Engineer: What is the target, and where does the binder sit on it?

Analyst: It is a BrnT family toxin from Bifidobacterium, possibly just one domain of the protein. The site combines strand residues with nearby loops and part of a helix, offering exposed backbone, arginines and a hydrophobic patch.

Engineer: The target sequence is: MSDNPMRPIRVDERVHRRHPDVTEDDVRYAWSHIVRSMRRDGKAEPTQYLAVGVAPDGRLLEMLAIIDAGRGTWHVYHAMTAQRKALRELGLI

The starting binder, a nanobody, is: QVQLAETGGGLVQPGGARTLSCAASESIYRLVSIGWYRQAPGKPRELVAEISDDDKITYGDSLKGRFTISRDNAANTVNLQMNNLAPEDTALYYCNAKKIKGAYLRDYWGQGTQVTVSS

Co-folded model of the target and the binder:
Amino acid sequence: MSDNPMRPIRVDERVHRRHPDVTEDDVRYAWSHIVRSMRRDGKAEPTQYLAVGVAPDGRLLEMLAIIDAGRGTWHVYHAMTAQRKALRELGLI
Amino acid sequence: QVQLAETGGGLVQPGGARTLSCAASESIYRLVSIGWYRQAPGKPRELVAEISDDDKITYGDSLKGRFTISRDNAANTVNLQMNNLAPEDTALYYCNAKKIKGAYLRDYWGQGTQVTVSS
Repeated sequence: MSDNPMRPIRVDERVHRRHPDVTEDDVRYAWSHIVRSMRRDGKAEPTQYLAVGVAPDGRLLEMLAIIDAGRGTWHVYHAMTAQRKALRELGLI
Repeated sequence: QVQLAETGGGLVQPGGARTLSCAASESIYRLVSIGWYRQAPGKPRELVAEISDDDKITYGDSLKGRFTISRDNAANTVNLQMNNLAPEDTALYYCNAKKIKGAYLRDYWGQGTQVTVSS
């Protein structure tokens, strides 16, 4: 377990542009403090992942990400204050 | 307000075993997670073990497989079985619960129960 280093994360500029109340630092913190995550089992390529993490102020952020296999990084392309739909999808409510 | 009550602390000899129990004031299935943290004097509080409402279990890195967390649904408690205790396990053990309120994750803490492993 401790020998599996975390994959680096890249936060898409669109996150803050579309959601000014969510900064890159908020996303990086929430990614380090995930409450629950899941792989979405659609047929879309690349595979999409949904996660909810805790921002520094205690706010829950929903995040959508893919793995950029060529770079070996997570690419978080969507993040916002967690909505009921995302929380229910993860079974948190 | 989630209230948490710890029991089971006390003095134990090295190599001994002890079970801590945490009773919650509401159903543990309505909590995102419930578990145990510990704090020795002069050290930061650290995760010991937690169990989520979907039964995922996470253990702290320093436990070396000696501790087991379990849920007792009939008693509405979460138990921590500690085996092969050593002086470095001496700490105040806190029950912790996490619950979602709105768009926020809230922590609730018990008052703690002392476990002392005599050398």

Numbering is sequential along each chain, with no antibody scheme. How do the two meet?

Analyst: All structures and outcomes here are computed predictions, with no experimental confirmation. In CDR1, binder V32 rests on target L92. In CDR2, D53 and D54 form salt bridges with target R36. In CDR3, I100 lies against the hydrophobic patch, while A103, Y104 and L105 run along target G58 to L60.

Engineer: Each variant is compared with the template, the best design so far. What about D54Y/L105V? D54 pairs with target R36, while L105 touches target V54 and makes a backbone hydrogen bond to target G58.

Analyst: It is strongly disfavored by the calculation, and no reliable pose emerges. Tyrosine gives up a charge pair and valine shortens a hydrophobic side chain, so either could be responsible.

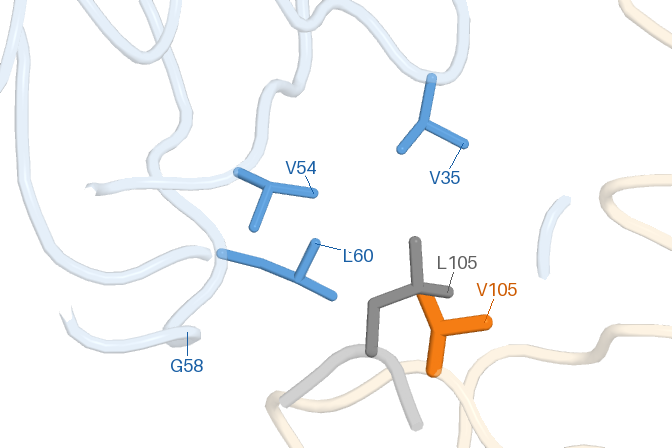
L105V near target V35, V54, G58 and L60, with the old side chain gray, the new one orange and target residues blue. Each close-up shows one of several predicted models, with close polar atoms joined by dashes; some don't hold up in repeat predictions, and the text doesn't count them.

Engineer: S52N/D54S also changes that aspartate, along with a serine that grazes target R36.

Analyst: It ranks about level, and the template stays. Neither new residue holds a steady contact, and binder V32 leaves target L92. The D54 salt bridge therefore looks dispensable.

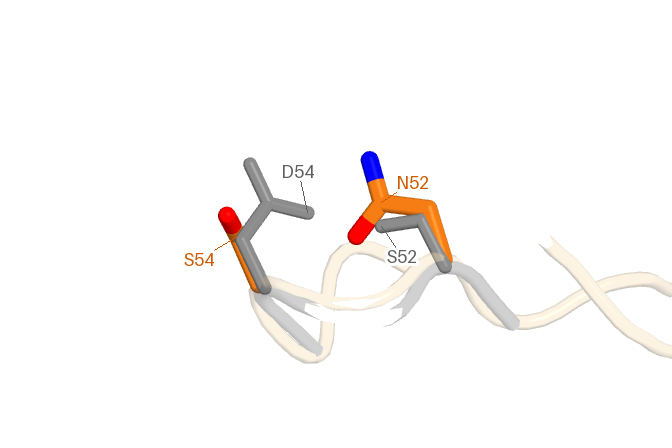
S52N/D54S with the binders superimposed and no target residue close enough to draw.

Engineer: And D53T/Y104S? D53 is the other partner of target R36, and Y104 lies on target G58 and R59.

Analyst: The ranking hardly moves. T53 hydrogen-bonds to R36, S104 only brushes target G58 and L60, and binder L105 loses its backbone bond. A neutral polar group seems adequate at 53, and the ring at 104 may be optional.

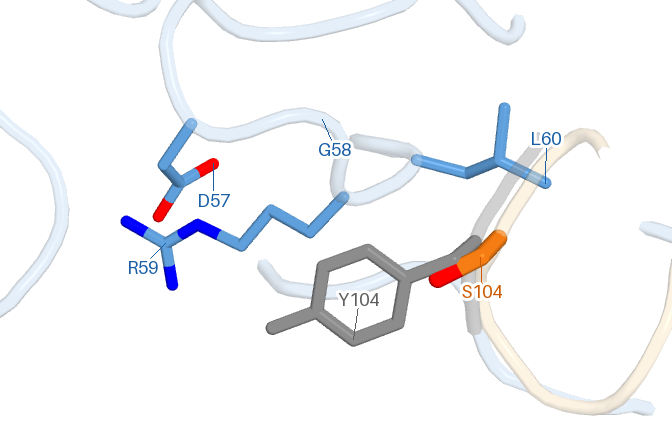
Y104S beside target D57, G58, R59 and L60.

Engineer: G102V/Y104L replaces that tyrosine and a glycine lightly touching target L87.

Analyst: This ranks far lower, without a dependable pose. Glycine allows backbone angles that valine resists, so the loop may be strained, though the leucine could also be at fault.

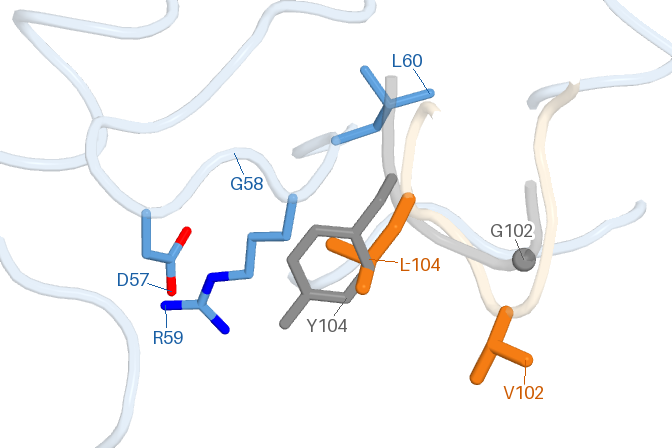
G102V/Y104L near target D57, G58, R59 and L60.

Engineer: What happens with I100V/L105A? I100 contacts target L60, L92 and I93, and L105 sits by target V54 and G58.

Analyst: It is predicted to be harmful, and the placement becomes uncertain. Both mutations trim hydrophobic side chains, with alanine removing much more.

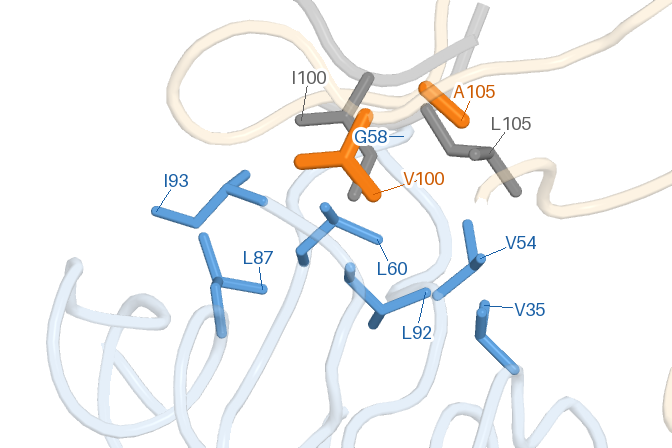
I100V/L105A among target V54, L60, L92 and I93.

Engineer: D53E/I100W enlarges both the partner of target R36 and the residue on the hydrophobic patch.

Analyst: The calculation disfavors it heavily and settles on no clear pose. Tryptophan may be too bulky for the patch, or glutamate too long for its place.

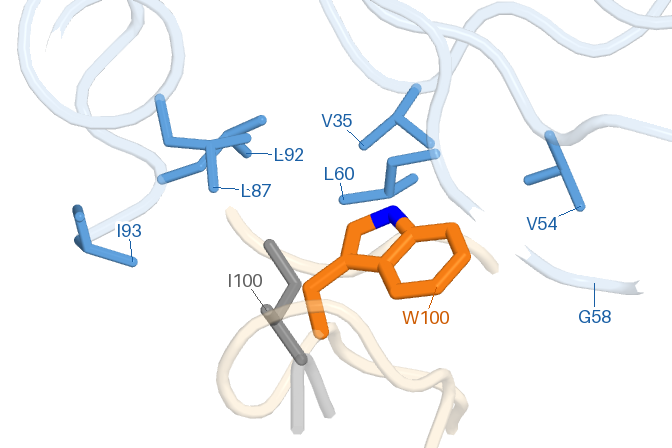
I100W near target L60, L87, L92 and I93.

Engineer: How about A103V/L105S? These residues make the backbone bonds to target L60 and G58, respectively.

Analyst: It ranks much lower, with no trustworthy pose. Side chains can influence backbone pairing: valine might crowd it, and serine removes hydrophobic support beside it.

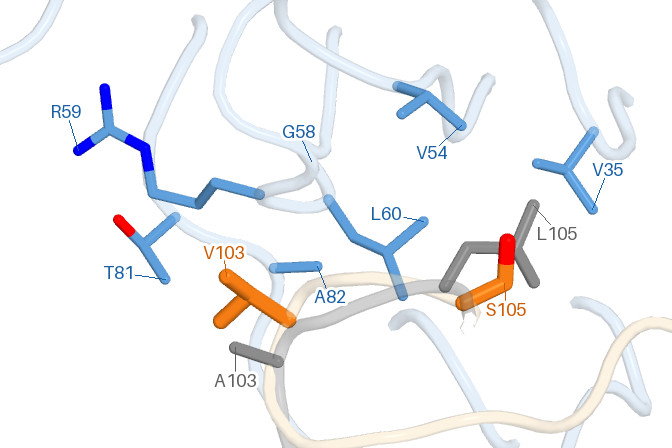
A103V/L105S overlaid on the template's pose, near target V54, G58, L60 and T81.

Engineer: Y104F/L105S combines that serine with a change to the ring on target G58 and R59.

Analyst: It is predicted to be very harmful, and the pose is unresolved. Phenylalanine removes only a hydroxyl, which makes the loss of leucine a plausible cause, though it isn't isolated.

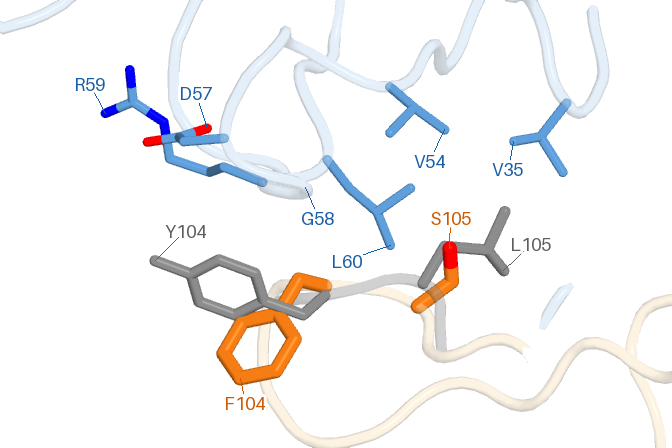
Y104F/L105S overlaid on the template's pose, near target V54, G58 and R59.

Engineer: What does D53N/I57K do? D53 has its salt bridge to target R36, and I57 has no stable target contact.

Analyst: It is strongly favored and becomes the template. N53 hydrogen-bonds to both R36 and the backbone of target G91, while K57 makes no steady contact. Binder L105 loses its contacts with target V54 and G58. An amide can both donate and accept hydrogen bonds, which may explain the gain, but a contribution from K57 can't be excluded.

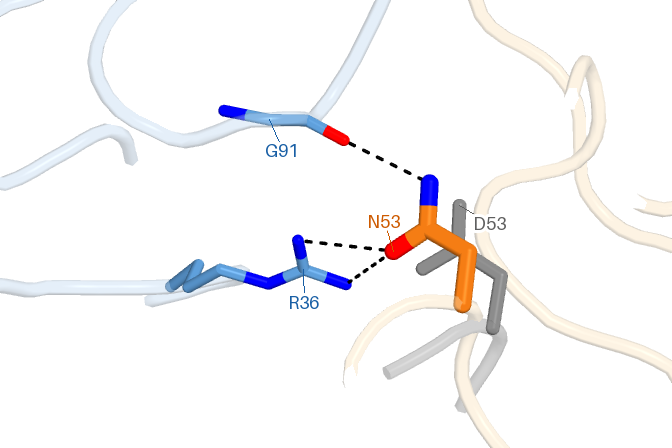
D53N beside target R36 and G91.

Engineer: On that template, consider I100E/A103T. I100 now touches target L60, L87, L92 and I93, and A103 bonds to the backbone of target L60.

Analyst: It ranks far lower, and the binder adopts a different pose. E100 forms salt bridges with target R14 and R18, while T103 hydrogen-bonds to target R40 and Y77. A charge probably suits the hydrophobic patch poorly, and the new polar contacts don't compensate.

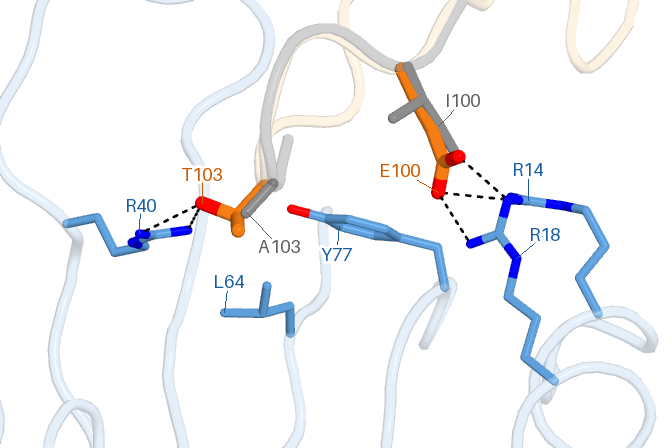
I100E/A103T with the binders superimposed, near target R14, R18, R40 and Y77.

Engineer: And V32R/N53Y? V32 rests on target L92, and N53 links target R36 and G91.

Analyst: It is sharply disfavored, with no convincing pose. Arginine brings charge to a hydrophobic contact, and tyrosine is unlikely to reproduce the compact amide's bonds.

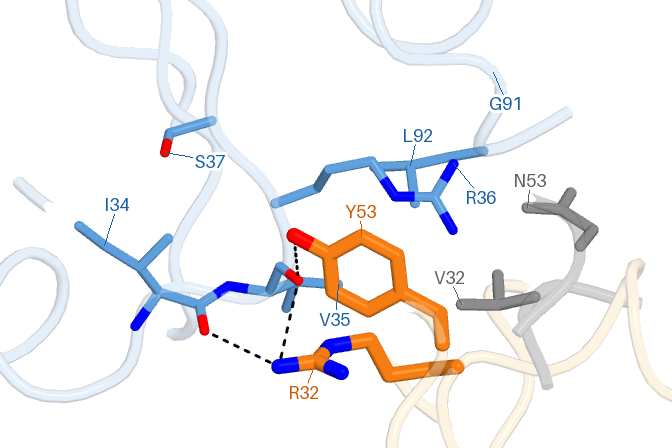
V32R/N53Y near target R36, G91 and L92.

Engineer: Y29S/A103E changes a CDR1 tyrosine with no steady contact and the alanine paired with target L60.

Analyst: That ranks lower. E103 keeps the backbone bond and adds contact with target T81, while S29 stays off the target. These contacts don't explain the drop.

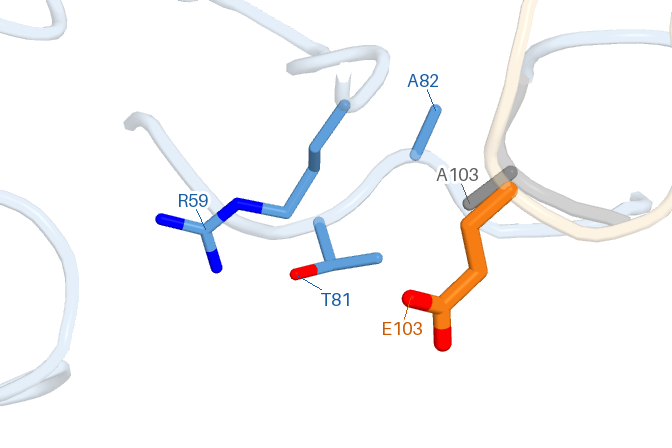
A103E beside target R59, T81 and A82.

Engineer: What of N53S/L105F? N53 bonds to target R36 and G91, and L105 now just skims target V35 and L60.

Analyst: The pair is predicted to be very harmful and yields no firm pose. Serine may be too short to reach both partners, or phenylalanine too large for its space.

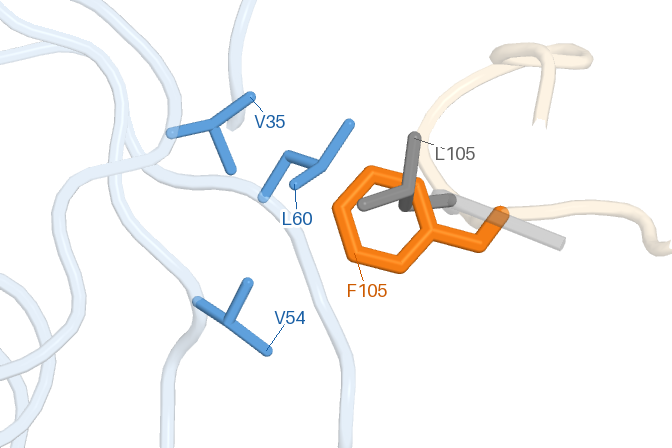
L105F near target V35, V54 and L60.

Engineer: N53Y/Y104W replaces the same asparagine and enlarges the ring on target G58 and R59.

Analyst: It falls far below the template, again without a reliable placement. Both variants containing Y53 fare badly, which casts suspicion on it, although each has a second mutation.

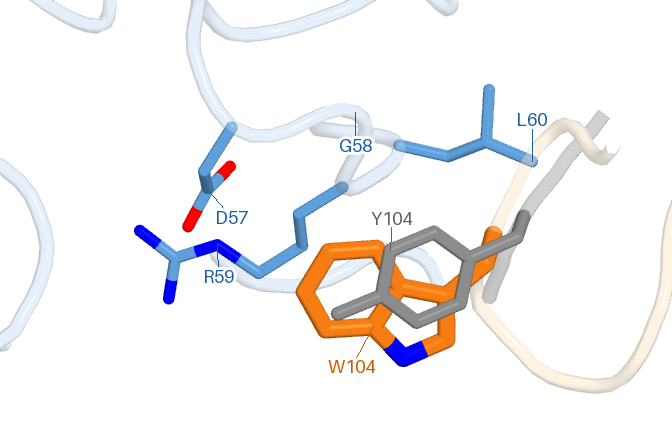
Y104W beside target D57, G58, R59 and L60.

Engineer: N53Q/Y104F changes those same contact residues, keeping an amide and a ring.

Analyst: It is strongly disfavored. F104 still lies on target G58 and R59, and binder L105 regains target V54. Q53 bonds to target R36 but misses G91, so the amide's exact reach may matter.

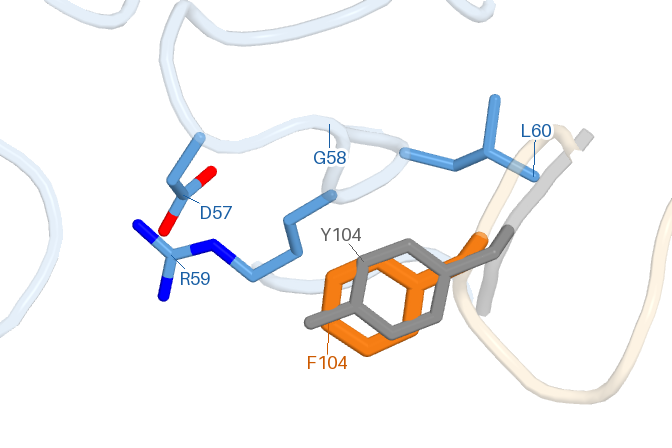
Y104F beside target D57, G58, R59 and L60.

Engineer: How does I100V/K101E fare? I100 sits on the hydrophobic patch, and K101 has no lasting target contact.

Analyst: It is predicted to be helpful and becomes the template. V100 retains target L60, L87, L92 and I93, and E101 makes no steady contact. Valine may fit more comfortably, or the charge reversal may suit an arginine-bearing surface. It also suggests that alanine was the trouble in I100V/L105A.

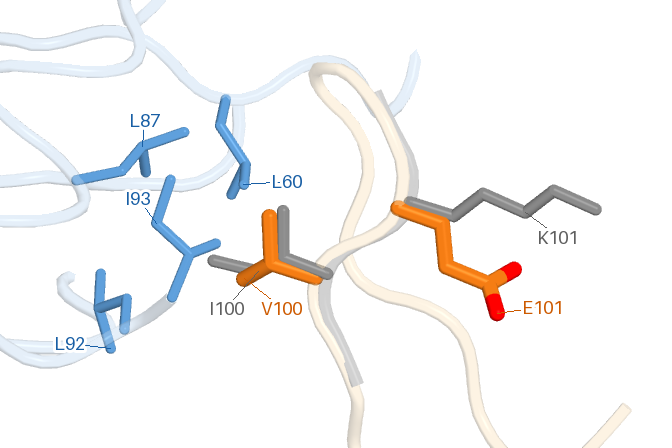
I100V/K101E near target L60, L87, L92 and I93.

Engineer: V100I/A103N restores isoleucine on that patch and replaces the alanine bonded to target L60.

Analyst: It ranks lower. I100 touches the same residues as valine, and N103 keeps the backbone bond while adding target T81. The contacts alone offer no reason for the decline.

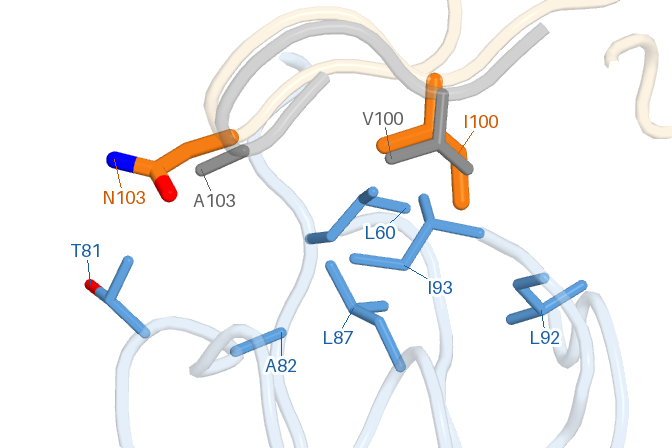
V100I/A103N near target L60, T81, L87, L92 and I93.

Engineer: And A103N/Y104Q, at the backbone pairing with target L60 and the ring on target G58 and R59?

Analyst: It is predicted to be harmless but no improvement, so the template stays. N103 again keeps its bond and touches target T81, while Q104 only brushes target D57 through L60. With asparagine tolerated here, isoleucine may explain the previous decline, unless Q104 is offsetting a cost.

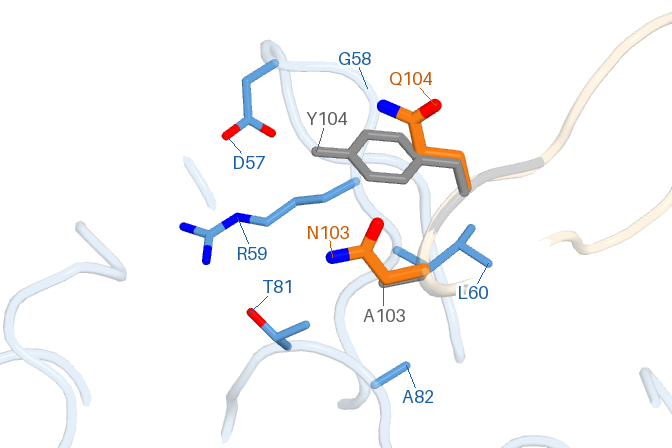
A103N/Y104Q near target G58, R59, L60 and T81.

Engineer: Which design is best overall?

Analyst: The one carrying D53N/I57K/I100V/K101E, which ranks far above the start and has a confidently predicted interface. Its sequence is: QVQLAETGGGLVQPGGARTLSCAASESIYRLVSIGWYRQAPGKPRELVAEISNDDKKTYGDSLKGRFTISRDNAANTVNLQMNNLAPEDTALYYCNAKKVEGAYLRDYWGQGTQVTVSS

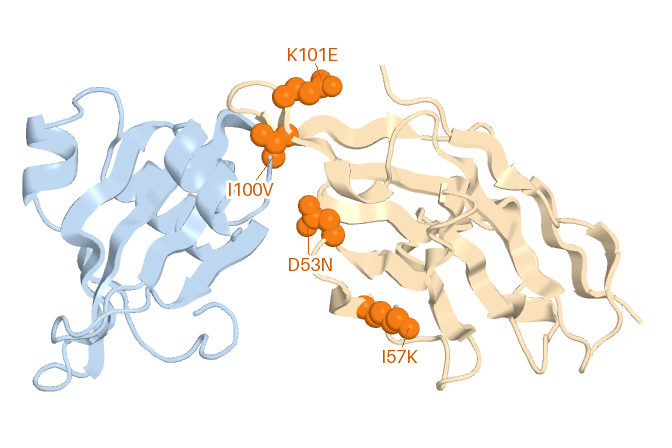
The final complex, with the target pale blue, the binder pale orange and the changed side chains as orange spheres.

Engineer: So what does this target want from a binder?

Analyst: The predictions favor a compact hydrophobic residue at binder position 100, best valine, against target L60, L87, L92 and I93, with binder V32 also covering L92. At 53 they favor asparagine, which reaches both target R36 and the G91 backbone. Binder A103 pairs with the backbone of target L60, and L105, ending up against target V35, is worth keeping because every variant replacing it ranks lower.

Binder D54 and Y104 contact the target but seem more negotiable, with serine tolerated at 54 and serine or glutamine at 104. The calculation disfavors variants with charge or great bulk at 100, arginine at 32, tyrosine, glutamine or serine in place of N53, or branching close to the backbone at 102 or 103. Since the mutations all come in pairs, these single-position preferences remain inferences.